# Side-chain substitutions in an antibody Fv against a RelE/ParE family toxin

The target is a bacterial type II toxin-antitoxin system toxin of the RelE/ParE family: MPKLEFTNAALRDYKKLASAMIDRINRSIDGLETNPLPPGHRKFTAEETLYRVRVGDYRIIYDYHDGSDTLTVTRIRHRREVYR

The starting Fv, with heavy (H:) and light (L:) chains each numbered sequentially, is: VH: QVQLQQSGAEVMKPGASVKISCKGTGYDFADYFMEWVKQRPGHGLERIGEIFPYSSLTNYNEKFRGKATFTADKSSKTAYMQLSSLTSEDSAVYYCARIDKDLDAMDYWGQGTSVTVSS VL: DVLMTQTPLSLPVSLGDQASISCRSSQSVLDDDGENQLEWYLQKPGQSPKLLIYKASNRFSGVPDRFSGSGSGTDFTLKISRVEAEDLGVYYCFQSDKAPDTFGGGTKLEIK

Structure prediction before any mutation:
Amino acid sequence: MPKLEFTNAALRDYKKLASAMIDRINRSIDGLETNPLPPGHRKFTAEETLYRVRVGDYRIIYDYHDGSDTLTVTRIRHRREVYR
Amino acid sequence: QVQLQQSGAEVMKPGASVKISCKGTGYDFADYFMEWVKQRPGHGLERIGEIFPYSSLTNYNEKFRGKATFTADKSSKTAYMQLSSLTSEDSAVYYCARIDKDLDAMDYWGQGTSVTVSS
Amino acid sequence: DVLMTQTPLSLPVSLGDQASISCRSSQSVLDDDGENQLEWYLQKPGQSPKLLIYKASNRFSGVPDRFSGSGSGTDFTLKISRVEAEDLGVYYCFQSDKAPDTFGGGTKLEIK
């Protein structure tokens, strides 16, 4: 199981989440610890190591290298803000 | 009024563990990240890491992973930091501080807890 | 790690003088949303640190307007337009853009 890490940007995004979303986001993040490439994951960019998963109107964007012992959450953004 | 009240000074022997507390009142304790900061004489300030009490999400400076362990008790509005396997390098004043959601900054600090490790 | 270099280490002043403290980071602390994740704290003798400035230039509530912060990216300045006795202590800059979050080494403001 990869070690879960957060960038400072992801932590700032997390701090701004509405209370109703916090539990859902946490469950999705916990799921990534056990399965970094779950059903419904998608590559976020042409880069092979940047992925996203959907949680309602939000997207969790993470960096994961095959064979890596680390998964890094880089952003947690509302779908309208993903391309900033 | 936001207030962070820390537990009292500790004198410890090398190899022991210590647990210091930080009680947050005057705000919704579970909703704000709590930071921990180390101050050694002559070494300035070092950020250890943080905990989000609502979910127990923790984030450690890697230098302190395995040294520091954060927990929080929402019902008592108290955050805890345990330091393990104490050495003289752990002798310091330790602060807790709250992160304000809008400022993304440590807006209120505890009074500090002195830990002295002596042989 | 982002190294935060403060100059000077010690800044002796007369009351009423302007004081200027520099903080330089080894990497940019300007985040993807256009905010400088840089703060200034004051630790008065025998006290815990107190927030003065957040996001490089915004004064925290209750901080006198003689304090101003400026700069972006890697170069930041804290200015005190007219130093008062309660301003004495150690000033720290702090970045929270890139883990691990790091403090500067401090600048002691003291009377000549």

Every structure and outcome here is a computed prediction, untested by experiment.

1. We begin with H:Phe33→Leu + H:Tyr54→Ser. H:Phe33 rests against target Tyr14 and Lys15, while H:Tyr54 covers target Ile22 and Asp23 and hydrogen-bonds to the latter. Against the starting design, this mutant is predicted to be a much poorer binder. No reliable complex emerges; removing both rings may cost too much contact with the target helix.

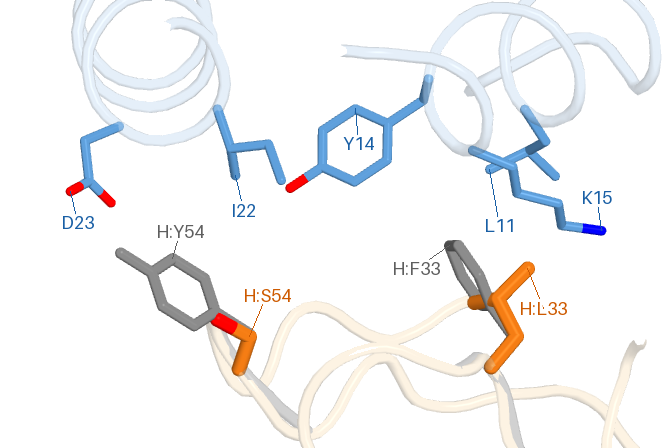
H:Phe33→Leu + H:Tyr54→Ser overlaid on the earlier pose near target Tyr14, Lys15, Ile22 and Asp23, with old side chains gray, new ones orange and target residues blue. Only one of the repeated predictions is pictured each time, with dashes for its possible hydrogen bonds; the discussion ignores those that don't recur across predictions.

2. Next comes H:Phe33→Val + L:Asp32→Tyr. The phenylalanine meets Tyr14 and Lys15, and the aspartate grazes target Arg75. With these introduced, predicted affinity falls sharply. The binding mode is uncertain, though both mutants so far hint that an aliphatic group replaces the H:33 ring poorly.

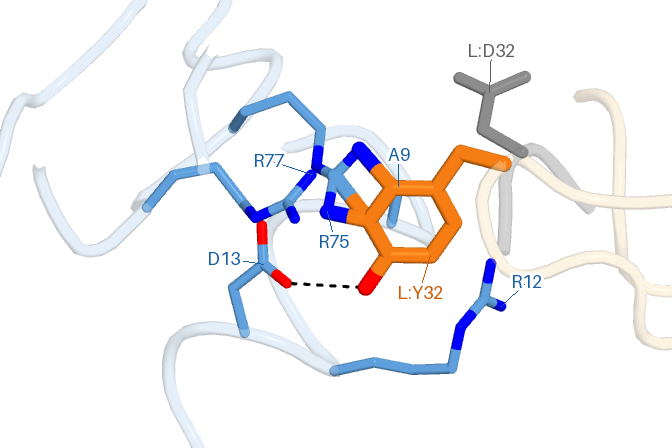
L:Asp32→Tyr with target Arg12, Asp13, Arg75 and Arg77.

3. Here we examine H:Asp104→Phe + L:Gln37→Trp, where both original residues lie against target Arg12. Predicted binding is enhanced, and this becomes the running best. H:Phe104 spans Arg12, Lys15 and Lys16, and L:Trp37 stays on Arg12. Aromatic faces suit these long, positively charged side chains, which may outweigh the lost salt bridges from L:Asp31 to Arg12 and L:Asp33 to Arg77. L:Asp33 also escapes a like-charge encounter with target Asp13.

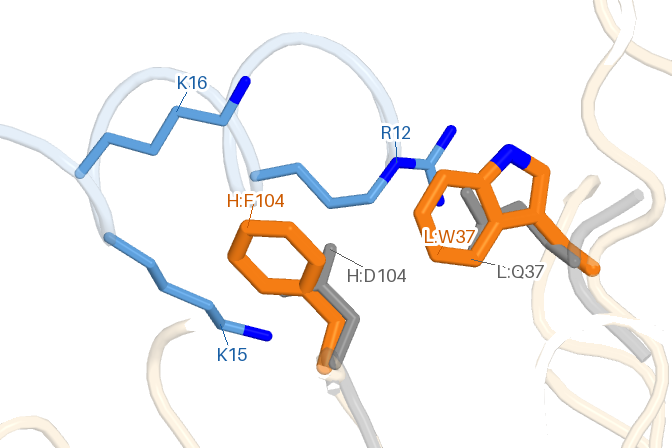
H:Asp104→Phe + L:Gln37→Trp with target Arg12, Lys15 and Lys16.

4. In H:Ser55→Arg + L:Asp101→Phe, the old residues hydrogen-bond to target Tyr14 and Asn8, respectively. If we introduce both, the predicted verdict is severe impairment. The model cannot place the binder convincingly, perhaps because bulky groups crowd sites suited to small polar ones.

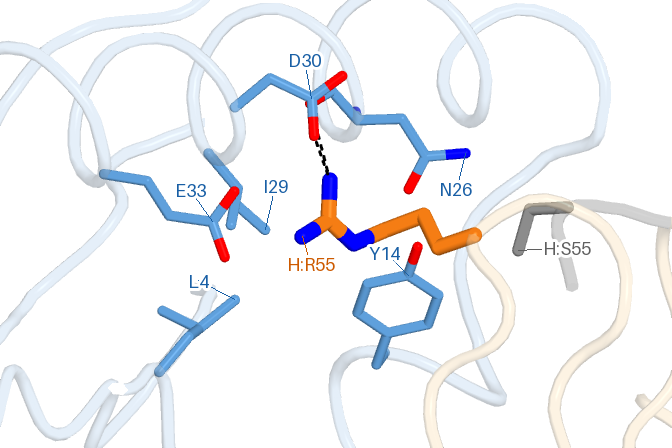
H:Ser55→Arg with target Tyr14, Asn26 and Asp30.

5. Now take H:Ser55→Gly + H:Leu57→Ala. The serine bonds to Tyr14, and the leucine nestles against target Phe6 and Tyr14. After these substitutions, the binder is predicted to bind more loosely. Neither new residue holds a contact, and H:Asn59 leaves target Leu11. L:Asp31 regains its Arg12 salt bridge, apparently too little to offset the uncovered hydrophobic patch.

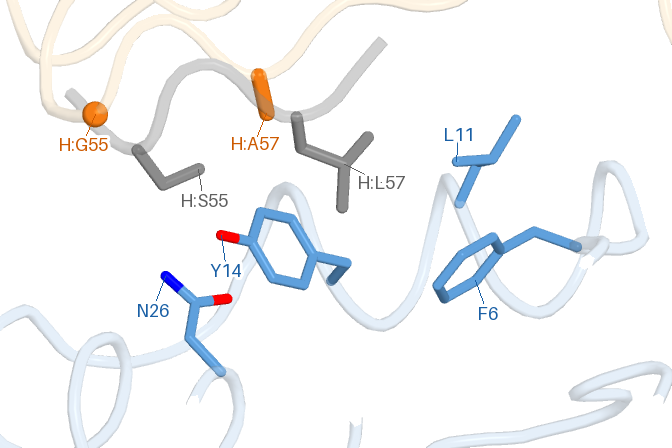
H:Ser55→Gly + H:Leu57→Ala with target Phe6, Leu11 and Tyr14.

6. H:Phe33→Trp + H:Phe104→Asp alters the ring on Tyr14 and Lys15 and the ring across Arg12, Lys15 and Lys16. Against the running best, it is predicted to leave a far poorer binder. No dependable structure results; tryptophan may be too large, or the H:104 ring may be missed.

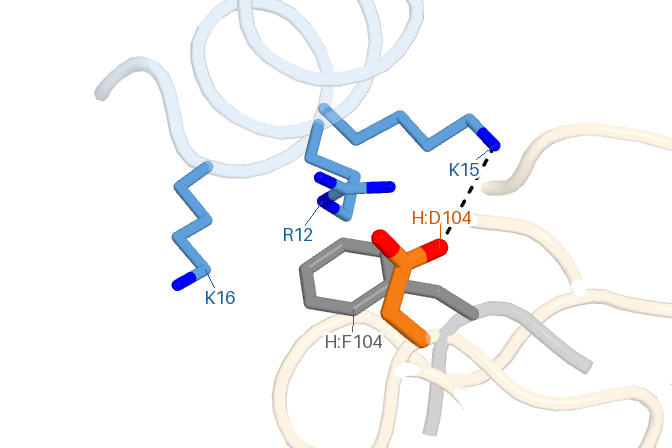
H:Phe104→Asp with target Arg12, Lys15 and Lys16.

7. We turn to H:Ile99→Asn + L:Asp101→Ser. The isoleucine touches Lys15, and the aspartate hydrogen-bonds to Asn8. With these introduced, predicted affinity rises, and both are carried forward. H:Asn99 hydrogen-bonds to Lys15, L:Ser101 keeps the Asn8 bond, and H:Ser55 gains one to target Asn26. Plausibly, the lysine's charged tip prefers an amide to a hydrocarbon, though either substitution could contribute.

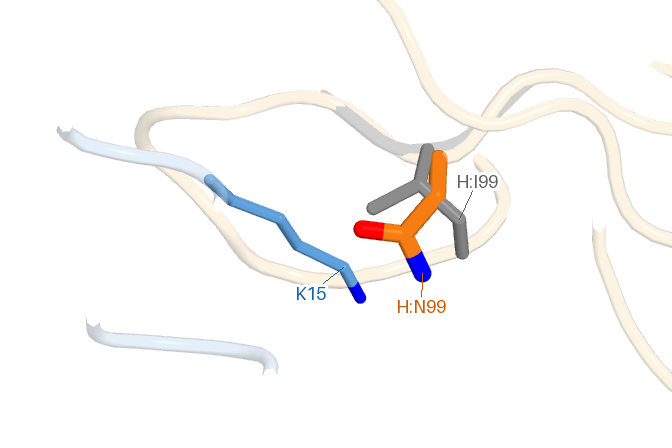
H:Ile99→Asn with target Lys15.

8. Consider H:Phe52→Tyr + H:Phe104→Trp. H:Phe52 lies on Tyr14 and Ile22, and H:Phe104 on Arg12, Lys15 and Lys16. Modelled binding is greatly diminished. The tyrosine trades Ile22 for Lys15, and the tryptophan trades Lys16 for Leu11. Despite new backbone hydrogen bonds, Lys15 loses its H:Glu50 salt bridge and H:Asn99 bond, suggesting that the larger rings disturb its seating.

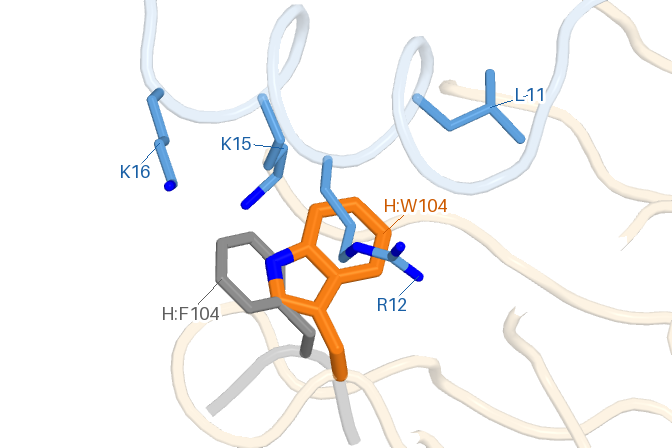
H:Phe104→Trp with target Leu11, Arg12, Lys15 and Lys16.

9. H:Glu50→Arg + H:Phe104→Thr replaces the salt-bridge partner of Lys15 and the ring alongside it. If both go in, the predicted verdict is heavy impairment. The complex is poorly defined, but arginine would be expected to repel Lys15, and threonine offers little surface.

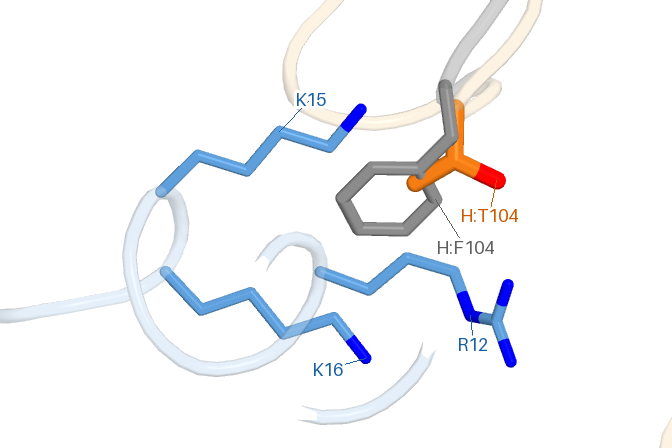
H:Phe104→Thr with target Arg12, Lys15 and Lys16.

10. In H:Lys101→Asn + L:Ser101→Thr, the lysine only brushes target Lys15, while the serine bonds to Asn8. After this change, the binder is expected to bind far more loosely. The asparagine skims Lys15 and Lys16, the threonine loses the Asn8 bond, and H:Ser55 releases Asn26. Light-chain salt bridges to Arg12 and Arg75 appear, so the contacts only partly explain the drop.

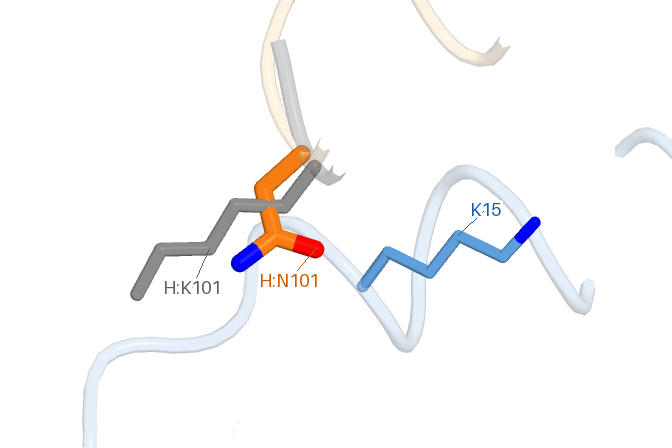
H:Lys101→Asn with target Lys15.

11. Next is H:Tyr54→Asn + L:Ser101→Thr, replacing the ring on Ile22 and Asp23 and the hydroxyl bonded to Asn8. Against the running best, we predict a poorer binder. Asparagine scarcely reaches Ile22, and the Asp23 and Asn26 bonds disappear. Threonine again misses the Asn8 bond, perhaps because its methyl group misdirects the hydroxyl.

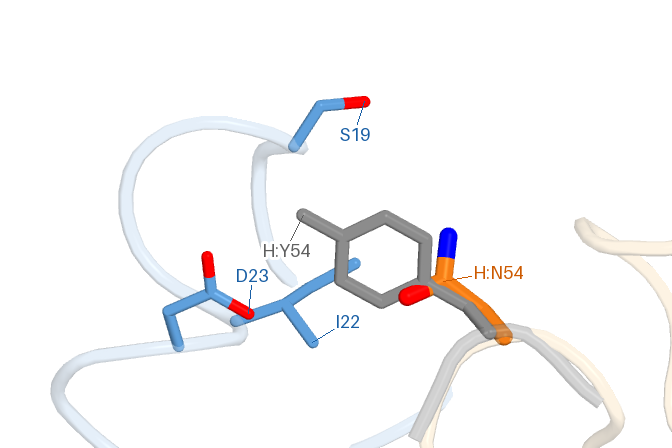
H:Tyr54→Asn with target Ser19, Ile22 and Asp23.

12. For H:Ser55→Met + L:Lys98→Leu, the serine starts out bonded to Tyr14 and Asn26, and the lysine is marginally near Asn8. With these introduced, computed affinity falls steeply. Leucine stays peripheral, methionine leans on Asn26 without either bond, and H:Phe52 leaves Ile22. The serine hydroxyl probably matters, as arginine and glycine also suggest.

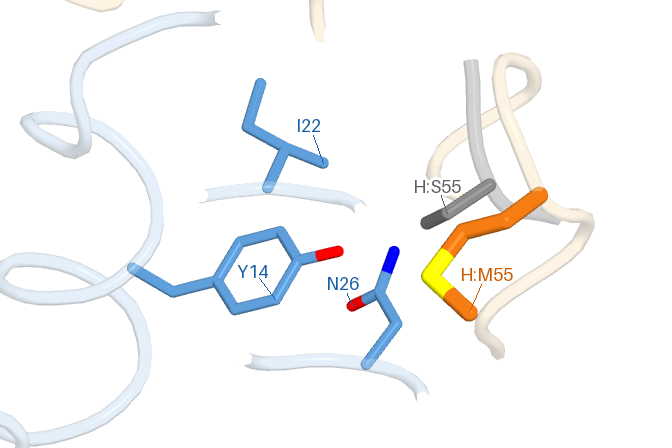
H:Ser55→Met with target Tyr14, Ile22 and Asn26.

13. Here we examine H:Asn99→Glu + H:Phe104→Ser. The asparagine bonds to Lys15, and the phenylalanine covers Arg12, Lys15 and Lys16. Predicted binding is strongly diminished. Glutamate forms a salt bridge with Lys15, but serine reaches only Arg12. The added charge pair seemingly cannot replace the ring's broad coverage.

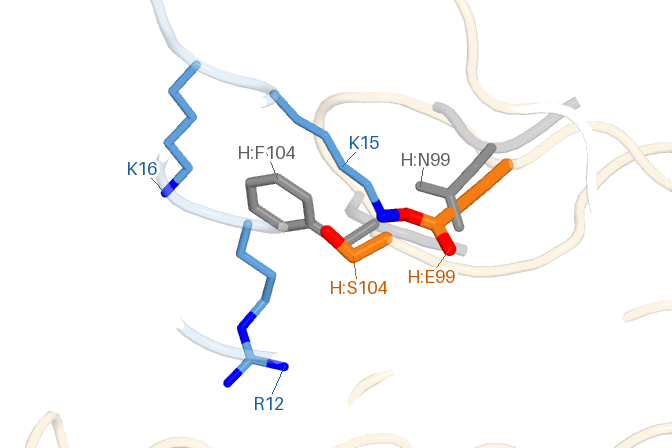
H:Asn99→Glu + H:Phe104→Ser with target Arg12, Lys15 and Lys16.

14. In H:Glu35→Thr + H:Tyr54→Trp, the glutamate lies at the fringe of Lys15, and the tyrosine engages Ile22 and Asp23. If we introduce them, the predicted verdict is essentially no change, so the running best stays. Threonine makes no lasting contact. Tryptophan still covers Ile22 and bonds to Asp23, presumably with its ring NH standing in for the hydroxyl.

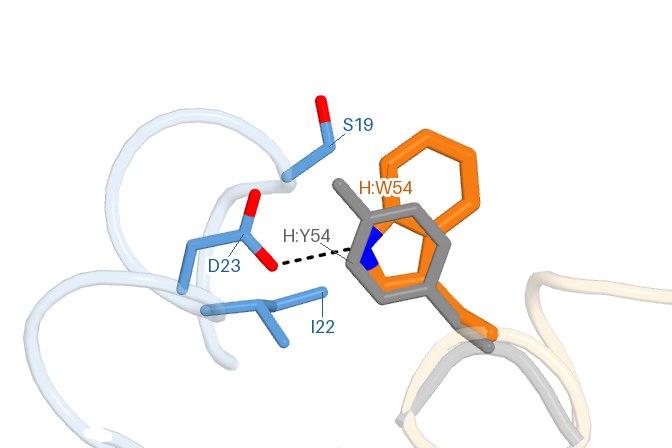
H:Tyr54→Trp with target Ser19, Ile22 and Asp23.

15. H:Tyr54→Phe + H:Phe104→Trp changes the Asp23 hydrogen-bond donor and the ring over Arg12, Lys15 and Lys16. Afterward, the binder is predicted to bind much more loosely. Phenylalanine keeps Ile22 but cannot bond to Asp23. As in mutant 8, tryptophan shifts toward Leu11 and the H:Glu50 salt bridge to Lys15 breaks, suggesting that this ring is oversized.

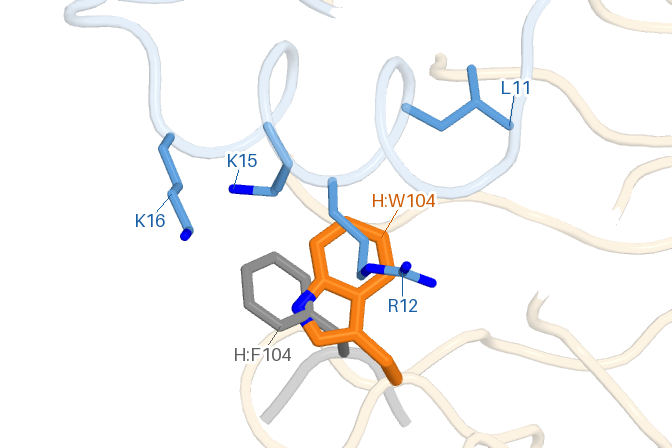
H:Phe104→Trp with target Leu11, Arg12, Lys15 and Lys16.

16. Now consider H:Phe52→Lys + L:Asp97→Leu. The ring sits on Tyr14 and Ile22, while the aspartate lightly touches Asn8 and Arg12. Against the running best, this is predicted to leave a much poorer binder. No trustworthy arrangement is found; adding a positive charge and removing a negative one may suit this basic surface badly.

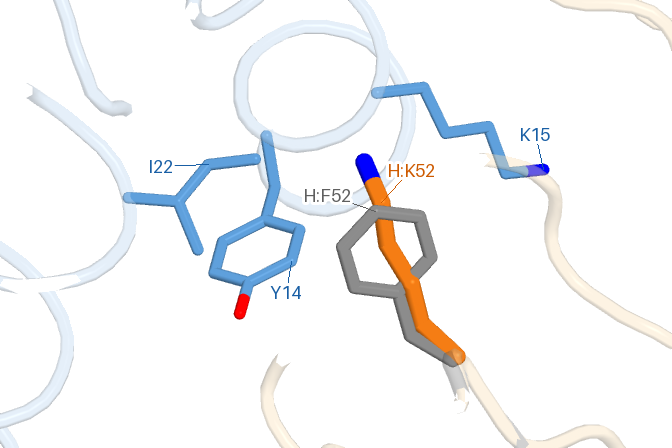
H:Phe52→Lys overlaid on the earlier pose near target Tyr14, Lys15 and Ile22.

17. H:Phe33→His + H:Phe52→Ser replaces the ring on Tyr14 and Lys15 and its neighbor on Tyr14 and Ile22. With these introduced, predicted affinity rises, giving a new running best. Histidine keeps Tyr14 and Lys15, serine makes no persistent contact, and H:Asn99 now also lies against Lys15. The H:52 ring is thus dispensable here, although the contacts do not clearly explain the gain.

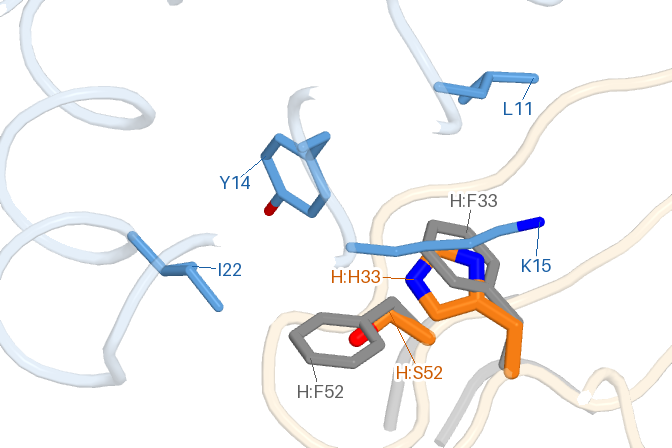
H:Phe33→His + H:Phe52→Ser with target Tyr14, Lys15 and Ile22.

18. Here we examine H:Leu57→Asn + L:Asp32→Asn. The leucine contacts Phe6 and Tyr14, and the aspartate has no stable target partner. Predicted binding is greatly diminished. L:Asn32 remains unengaged, while H:Asn57 abandons the aromatic patch to bond with Asn26. Together with the alanine mutant, this suggests the patch needs a substantial hydrophobic partner.

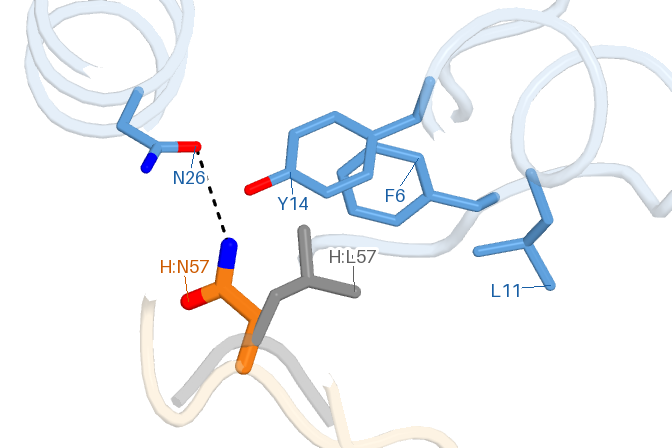
H:Leu57→Asn with target Phe6, Tyr14 and Asn26.

The best design overall is mutant 17, predicted to bind far better than the start, with a confidently modelled interface. It carries H:Phe33→His + H:Phe52→Ser + H:Ile99→Asn + H:Asp104→Phe + L:Gln37→Trp + L:Asp101→Ser.

Its sequence is: VH: QVQLQQSGAEVMKPGASVKISCKGTGYDFADYHMEWVKQRPGHGLERIGEISPYSSLTNYNEKFRGKATFTADKSSKTAYMQLSSLTSEDSAVYYCARNDKDLFAMDYWGQGTSVTVSS VL: DVLMTQTPLSLPVSLGDQASISCRSSQSVLDDDGENWLEWYLQKPGQSPKLLIYKASNRFSGVPDRFSGSGSGTDFTLKISRVEAEDLGVYYCFQSDKAPSTFGGGTKLEIK

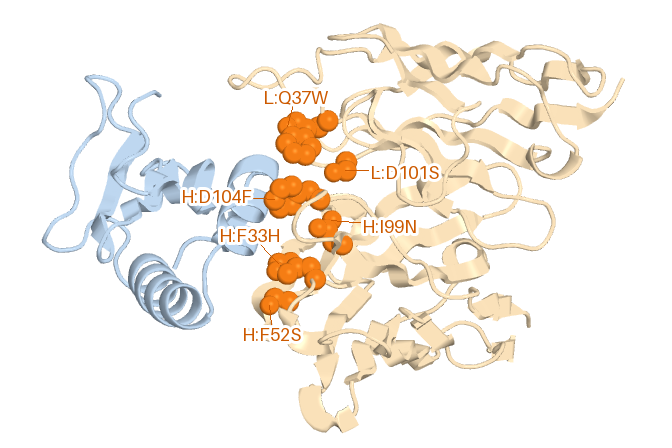
The final complex, with the target pale blue, the binder pale orange and side chains that differ from the start as orange spheres.

What does this target want? Substitutions came in pairs, so individual preferences are inferences. The predictions favor aromatic cover for target Arg12, Lys15 and Lys16, supplied by H:Phe104 and, on Arg12, L:Trp37. Around Lys15 they favor an acid at H:50, an amide at H:99 and a modest ring at H:33, which also meets Tyr14. Target Phe6 and Tyr14 suit leucine at H:57, while Ile22 and Asp23 suit a hydrogen-bond-donating ring, tyrosine or tryptophan, at H:54. Serines at H:55 and L:101 provide bonds to Tyr14 and Asn8, and H:52 can be small.

The predictions disfavor positive charge at H:50, H:52 or H:55, tryptophan or small polar residues at H:104, and bulkier replacements for the bonding serines. They also caution against trading close packing for extra salt bridges, which repeatedly appear in mutants with lower predicted affinity.